Substitutions in a minibinder against an AlpA family protein

The starting design is a helical, 84-residue minibinder that rests its second and fifth helices against an AlpA family phage regulatory protein from Escherichia coli.

Target: MKNINPKFINLAQLIELTNISRSTIYRLLHTDPLFPRPFKLRGGNRLYWNIDEVNDYLSSQVKAYA

Starting design: MKSFLEMSEEEIEEYLSSYSEPFFDPKAMEMLLLIGAEFFDTEEEMRKVLRENGLLGIYRVAKKEIGKKEAVEVFATLLEVINN

In silico complex, binder last:
């Protein structure tokens, strides 16, 4: 079964999508208020990110250098 | 002064065993809770491990789940926050 492009992604998928390492993601969560914040689904403790927020963050980084 | 990234496994375990209490710094605790959410089914489960085994307990779970290299890198980042 092929992957569908998910709306919510976990940390492993975030690493794969962005090529940002696990440790750097934790550092960005601490140091960059614009880095997207994770959330938990009801009844769970696992962290997810909204893929649109991740993409918006990445787009804003490109504009900062342009 | 040996950085955390330069420590042997034995040195890592000794160093982390000294971190057994809640952190006063809200930012350090926030990061620890985020790291814990990756590996524990509940926050209370993570806090129990922290009380019983300190940061070493959390590190051992992380190492089992994501491997030594990534666990060391994540904990180096956490220790920067704790010690700053």
């Amino acid at each position: 079964m092929k992957n569908i492009n998910p709306k919510f992604i976990n940390l492993a998928q975030l690493i794969e999508l962005t090529n940002i390492s696990r440790s750097t993601i934790y550092r960005l969560l601490h140091t960059d208020p614009l880095f997207p914040r994770p959330f938990k689904l009801r009844g769970g403790n696992r962290l997810y990110w909204n893929i649109d927020e991740v993409n918006d963050y990445l787009s804003s980084q490109v504009k900062a250098y342009a | 002064m040996k950085s955390f990234l330069e420590m042997s496994e034995e040195e890592i375990e000794e160093y982390l065993s000294s971190y057994s209490e809640p952190f006063f710094d809200p930012k350090a605790m926030e990061m620890l809770l985020l790291i814990g959410a990756e590996f524990f089914d509940t926050e209370e489960e993570m806090r129990k491990v922290l009380r019983e085994n300190g940061l070493l307990g959390i590190y051992r779970v992380a190492k089992k789940e994501i491997g030594k290299k990534e666990a060391v890198e994540v904990f180096a980042t956490l220790l920067e926050v704790i010690n700053n």

On helix 2, binder Leu34, Ile35 and Ala37 cover a patch formed by target Tyr26, Leu29 and Leu47. Acidic binder residues pair with target Arg22, Arg27 and Arg46. All structures and binding effects here are computed rather than measured. Each design is made from, and compared with, the best so far, called the baseline.

1. Q: Binder Ala37 rests on target Leu47, Asp41 pairs with target Arg46, and Ile66 lies against target Arg22. What do A37E, D41G and I66A do? A: They are predicted to impair binding greatly, leaving no reliable pose. A charge beside leucine, a removed salt bridge and reduced packing could each contribute.

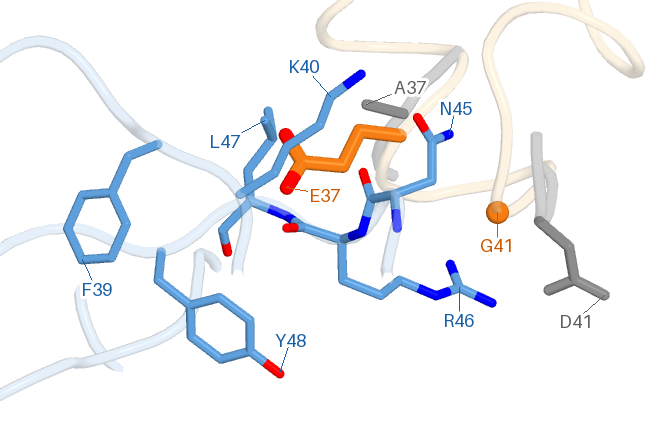
A37E and D41G overlaid on the baseline pose near target Arg46 and Leu47, with old side chains gray, new ones orange and target residues blue. These views use one predicted model apiece and draw its polar contacts as dashes; a bond that most other predictions lack is treated as absent in the text.

2. Q: Binder Ala37 meets target Leu47, while binder Glu38 contacts target Leu11, Arg22, Tyr26 and Arg46. How do the nonpolar substitutions A37M and E38L fare? A: Predicted binding is severely impaired, and placement becomes uncertain. Leucine cannot replace glutamate's salt bridge to target Arg22 or hydrogen bond to Tyr26, and methionine may be too large.

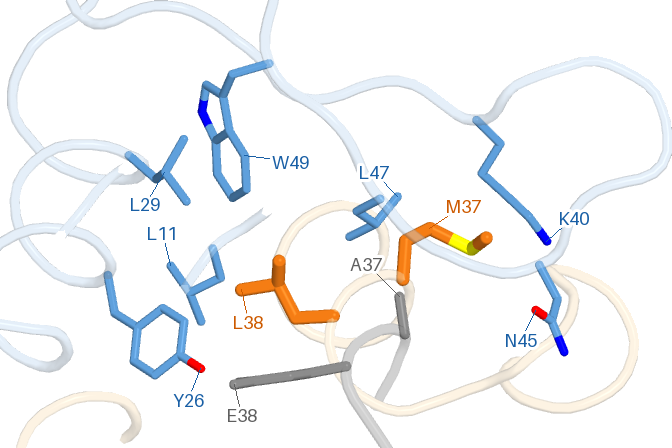
E38L and A37M near target Leu11, Tyr26 and Leu47.

3. Q: What follows M31S and E80L, where methionine lies against target His30 and glutamate pairs with target Arg27? A: The pair is predicted to impair binding sharply. No dependable complex emerges, perhaps because packing and charge pairing disappear together.

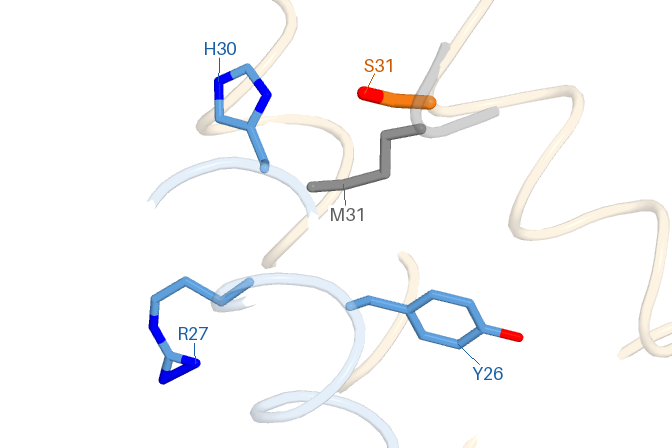
M31S near target Tyr26, Arg27 and His30.

4. Q: Binder Leu34 covers target Tyr26, Leu29 and Leu47, and binder Glu38 bonds to target Arg22 and Tyr26. What about L34F with E38F? A: Modelled binding is greatly impaired, with no clear pose. The rings may crowd the patch, and neither replaces glutamate's polar contacts.

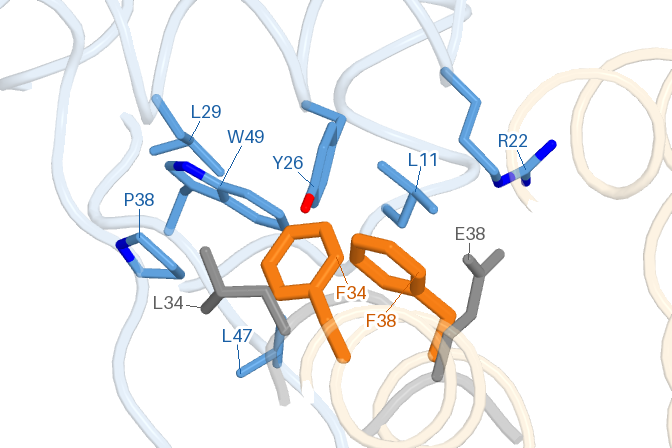
E38F and L34F near target Arg22, Tyr26 and Leu29.

5. Q: Binder Glu70 pairs with target Arg22, while binder Glu43 and Glu73 graze target Asn45 and Ser23, respectively. What comes of E43L, E70D and E73M? A: They are predicted to impair binding. The glancing contacts persist, but binder Asp70 hardly reaches the arginine, suggesting that this salt bridge needs glutamate's length.

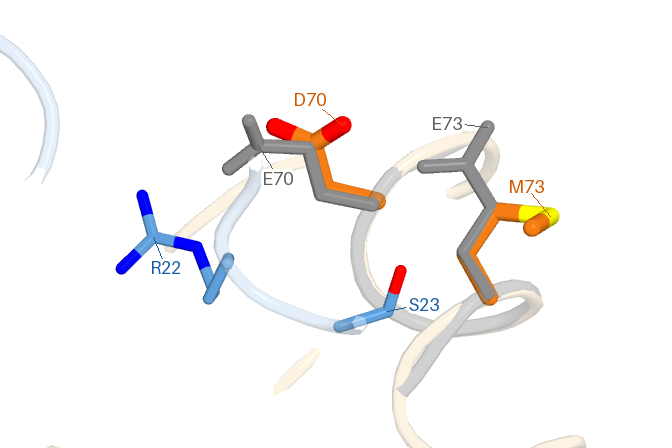
E70D and E73M near target Arg22 and Ser23.

6. Q: Suppose A37Q and E38R replace the alanine on target Leu47 and the glutamate paired with target Arg22. What happens? A: A large impairment of binding is predicted, and the binder cannot be placed reliably. Repulsion between arginines is plausible, as is crowding by glutamine.

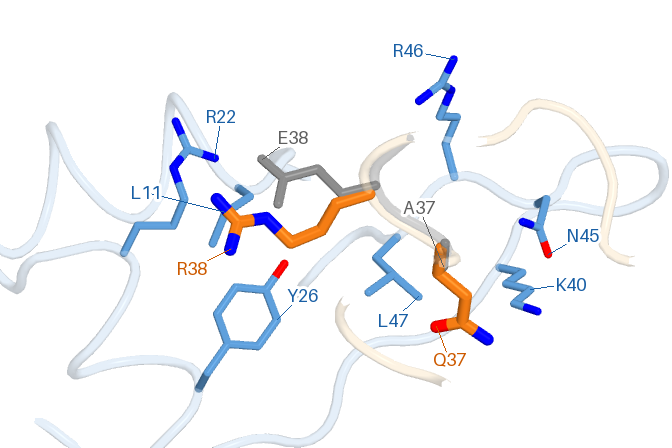
E38R and A37Q overlaid on the baseline pose near target Arg22, Tyr26 and Leu47.

7. Q: Binder Ile35, Ala37 and Ile66 touch target Tyr26, Leu47 and Arg22, respectively. How does a design with I35W, A37E and I66D compare? A: It is predicted to impair binding severely. Its pose is unresolved, possibly because a bulky ring and two charges disrupt close packing.

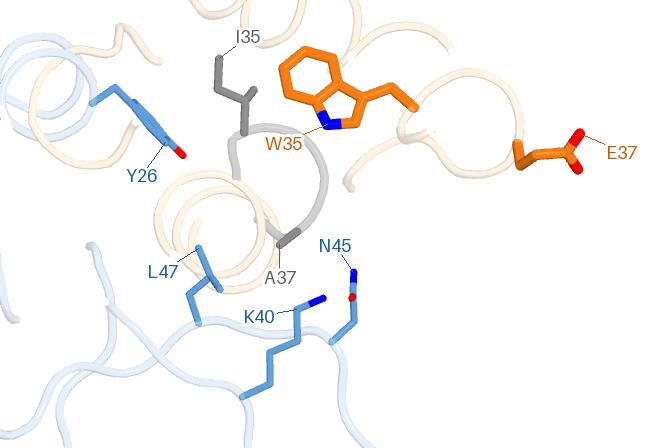
A37E and I35W overlaid on the baseline pose near target Tyr26 and Leu47.

8. Q: What about K27S, A37D and T42H, where lysine lies on target His30, alanine meets target Leu47 and threonine brushes target Asn45? A: Computed binding is greatly impaired, without a trustworthy pose. Aspartate probably suits the nonpolar leucine poorly, although its effect is not isolated.

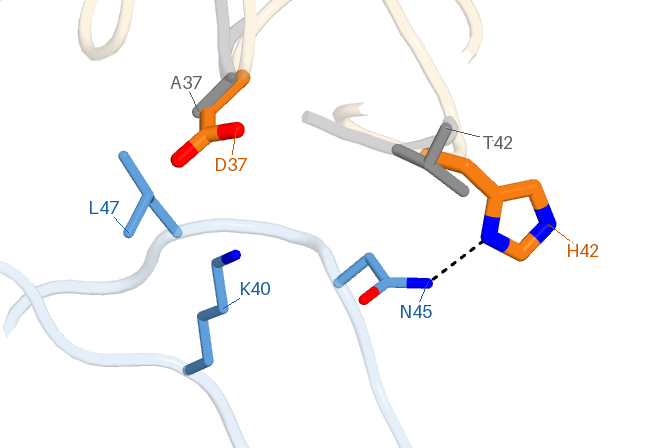
A37D and T42H near target Asn45 and Leu47.

9. Q: Binder Thr42 grazes target Asn45, Glu80 pairs with target Arg27, and binder Asn84 has no lasting contact. What do T42S, E80D and N84Q bring? A: They are predicted to improve binding, and all three enter the baseline. Serine still grazes, aspartate keeps the salt bridge, and the longer glutamine just reaches target His30, while binder Thr77 loses its hydrogen bond to target Arg27. These small shifts do not clearly explain the gain.

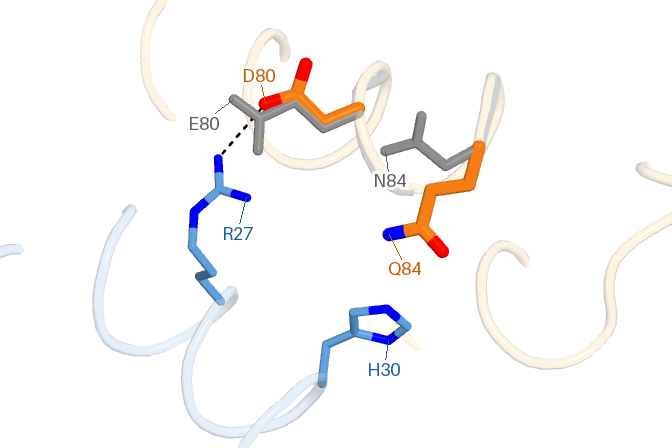
E80D and N84Q near target Arg27 and His30.

10. Q: In this baseline, binder Asp41 and Glu73 only skim target Asn45 and Ser23. What is the effect of D41G with E73F? A: Predicted binding is impaired. Both light contacts remain, but binder Glu38 loses a backbone hydrogen bond to target Arg46. Glycine may loosen the loop, though the cause is uncertain.

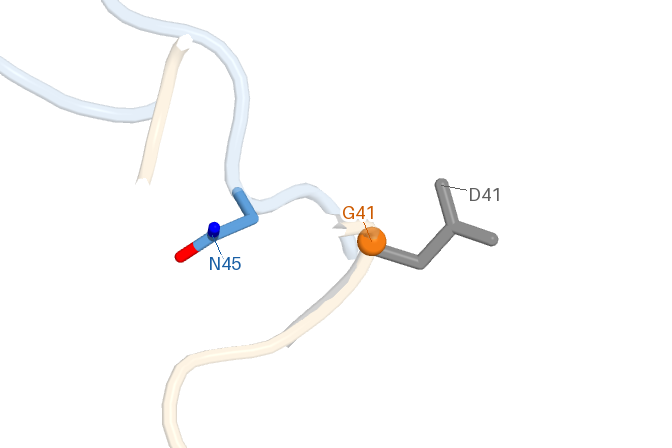
D41G near target Asn45.

11. Q: Binder Glu38 bonds to target Arg22 and Tyr26, and binder Phe40 makes a backbone hydrogen bond to target Asn45. How do E38D and F40V fare? A: They are predicted to impair binding greatly, and no convincing complex forms. Aspartate keeps the charge but may fall short of its partners, while valine may reshape the loop.

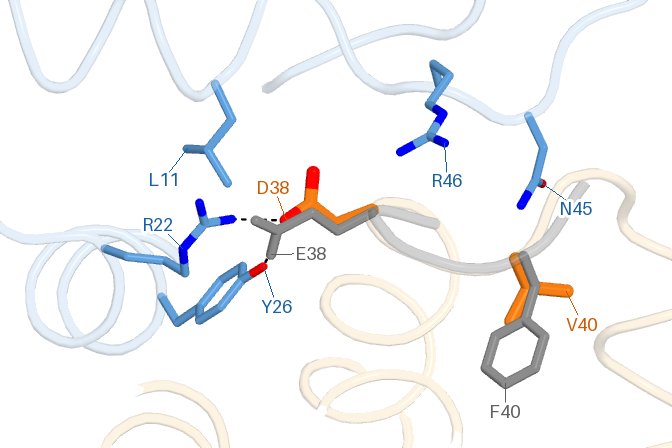
E38D and F40V near target Arg22, Tyr26 and Asn45.

12. Q: Binder Ile12 and Leu33 make no consistent target contact, while Thr77 leans on target Arg27. What follows I12K, L33E and T77D? A: Modelled binding is severely impaired, with the pose in doubt. Charging two nonpolar helix positions may destabilize the binder's fold, and aspartate may pack poorly.

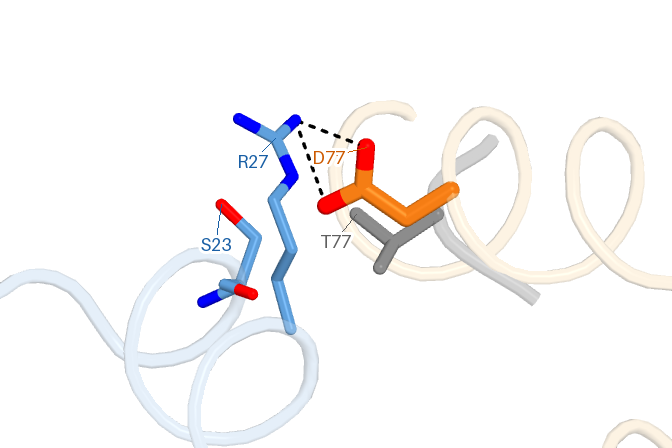
T77D near target Ser23 and Arg27.

13. Q: Binder Glu38 and Asp80 pair with target Arg22 and Arg27, and binder Val81 touches target His30. What happens with E38M, D80S and V81I? A: The combination is predicted to impair binding sharply. It has no reliable placement, plausibly because both salt bridges lose their acids.

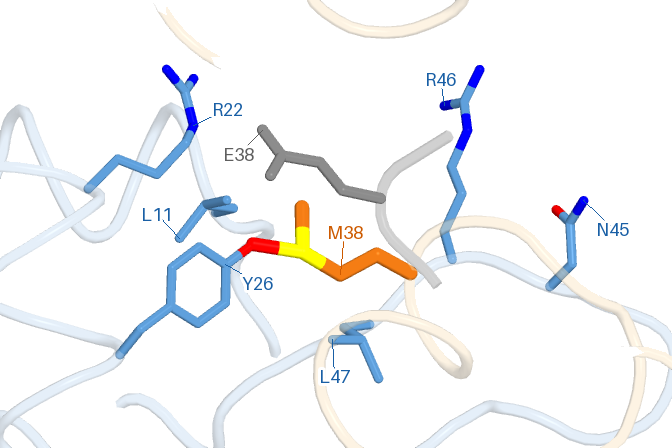
E38M near target Leu11, Arg22 and Tyr26.

14. Q: What about G36N, A37Q and T77R, where glycine brushes target Asn45, alanine meets target Leu47 and threonine rests on target Arg27? A: Predicted binding is greatly impaired, and the arrangement is unclear. Larger side chains may push helix 2 away, and the new arginine may repel the target's.

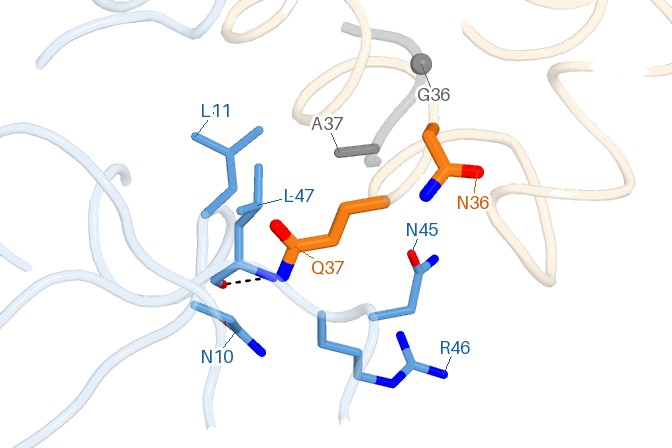
A37Q and G36N near target Asn45 and Leu47.

15. Q: Binder Glu65 has no stable target contact, and Thr77 lies against target Arg27. What do E65H and T77V do? A: They are predicted to improve binding, and both join the baseline. Valine contacts target Ser23, Tyr26 and Arg27, while histidine finds no steady partner. Binder Gln84 gains a hydrogen bond to target His30, and binder Glu38 loses its backbone bond to target Arg46, which therefore seems dispensable. Exchanging a hydroxyl for a methyl probably improves packing, though neither substitution is tested alone.

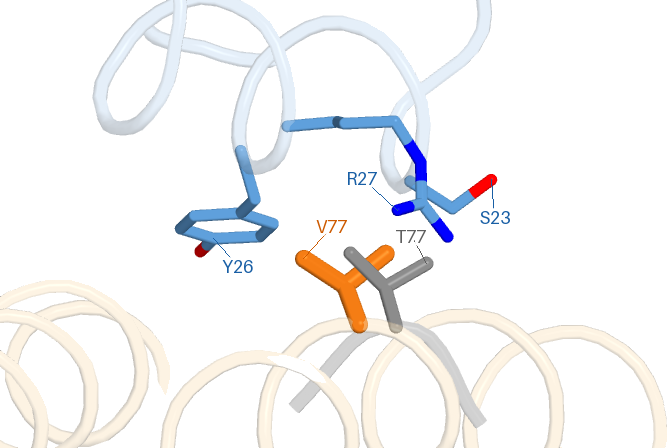
T77V near target Ser23, Tyr26 and Arg27.

16. Q: Binder Leu5 has no regular target contact, whereas Lys27 and Met31 touch target His30, the methionine also reaching target Tyr26. How do L5K, K27E and M31L compare? A: Predicted binding is essentially unchanged, so the baseline stays. Glutamate still meets the histidine and leucine keeps only the tyrosine contact, suggesting some tolerance at this edge.

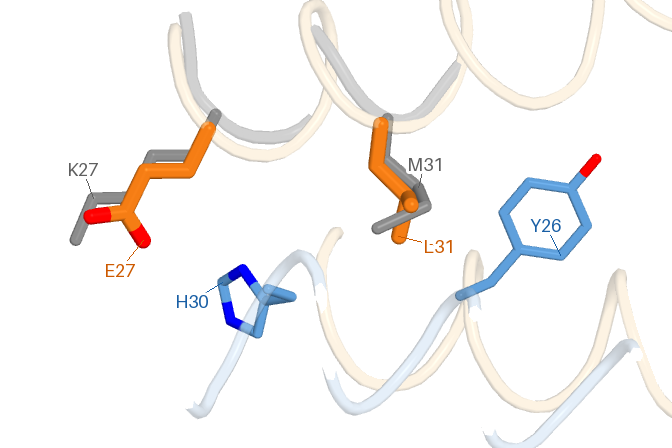
M31L and K27E near target Tyr26 and His30.

17. Q: Binder Met31, Ile35 and Val77 all touch target Tyr26. What comes of M31I, I35W and V77E? A: They are predicted to impair binding severely, leaving no credible pose. Added bulk and charge probably disturb the nonpolar packing around the tyrosine.

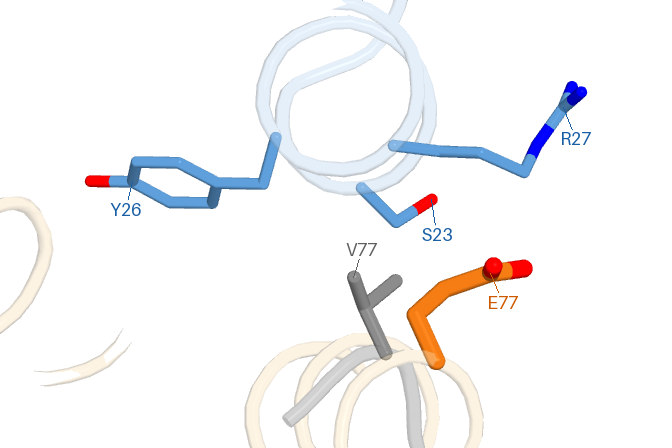
V77E near target Ser23, Tyr26 and Arg27.

The best overall is design 15, which carries T42S, E65H, T77V, E80D and N84Q and is predicted to improve binding greatly over the start.

Final design: MKSFLEMSEEEIEEYLSSYSEPFFDPKAMEMLLLIGAEFFDSEEEMRKVLRENGLLGIYRVAKKHIGKKEAVEVFAVLLDVINQ

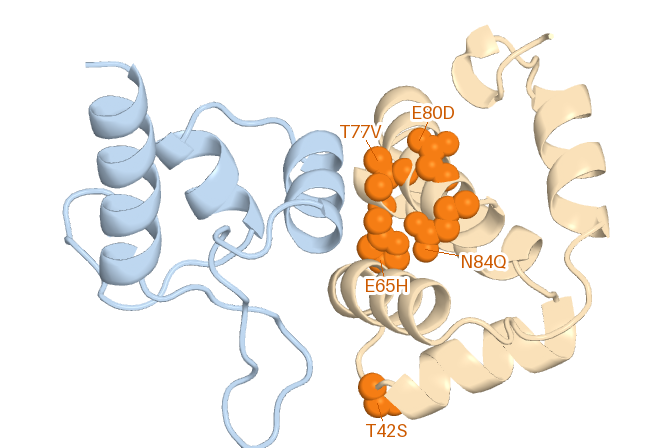
The final complex, with the target pale blue, the binder pale orange and the substituted side chains as orange spheres.

The predictions favor compact nonpolar side chains around target Tyr26, Leu29 and Leu47, supplied by binder Leu34, Ile35, Ala37, Val74 and Val77, with methionine or leucine at 31. They also favor acids facing the target's arginines: glutamate at binder positions 38 and 70 for Arg22, and either acid at 80 for Arg27. In the confidently modelled final complex, binder Glu30 also pairs with target Arg37, and binder Val81 and Gln84 meet target His30.

The predictions disfavor replacing binder Glu38, enlarging Ala37, putting large rings at 34 or 35, and charging position 77. Each of these appears only alongside other substitutions, so the advice rests on recurring patterns.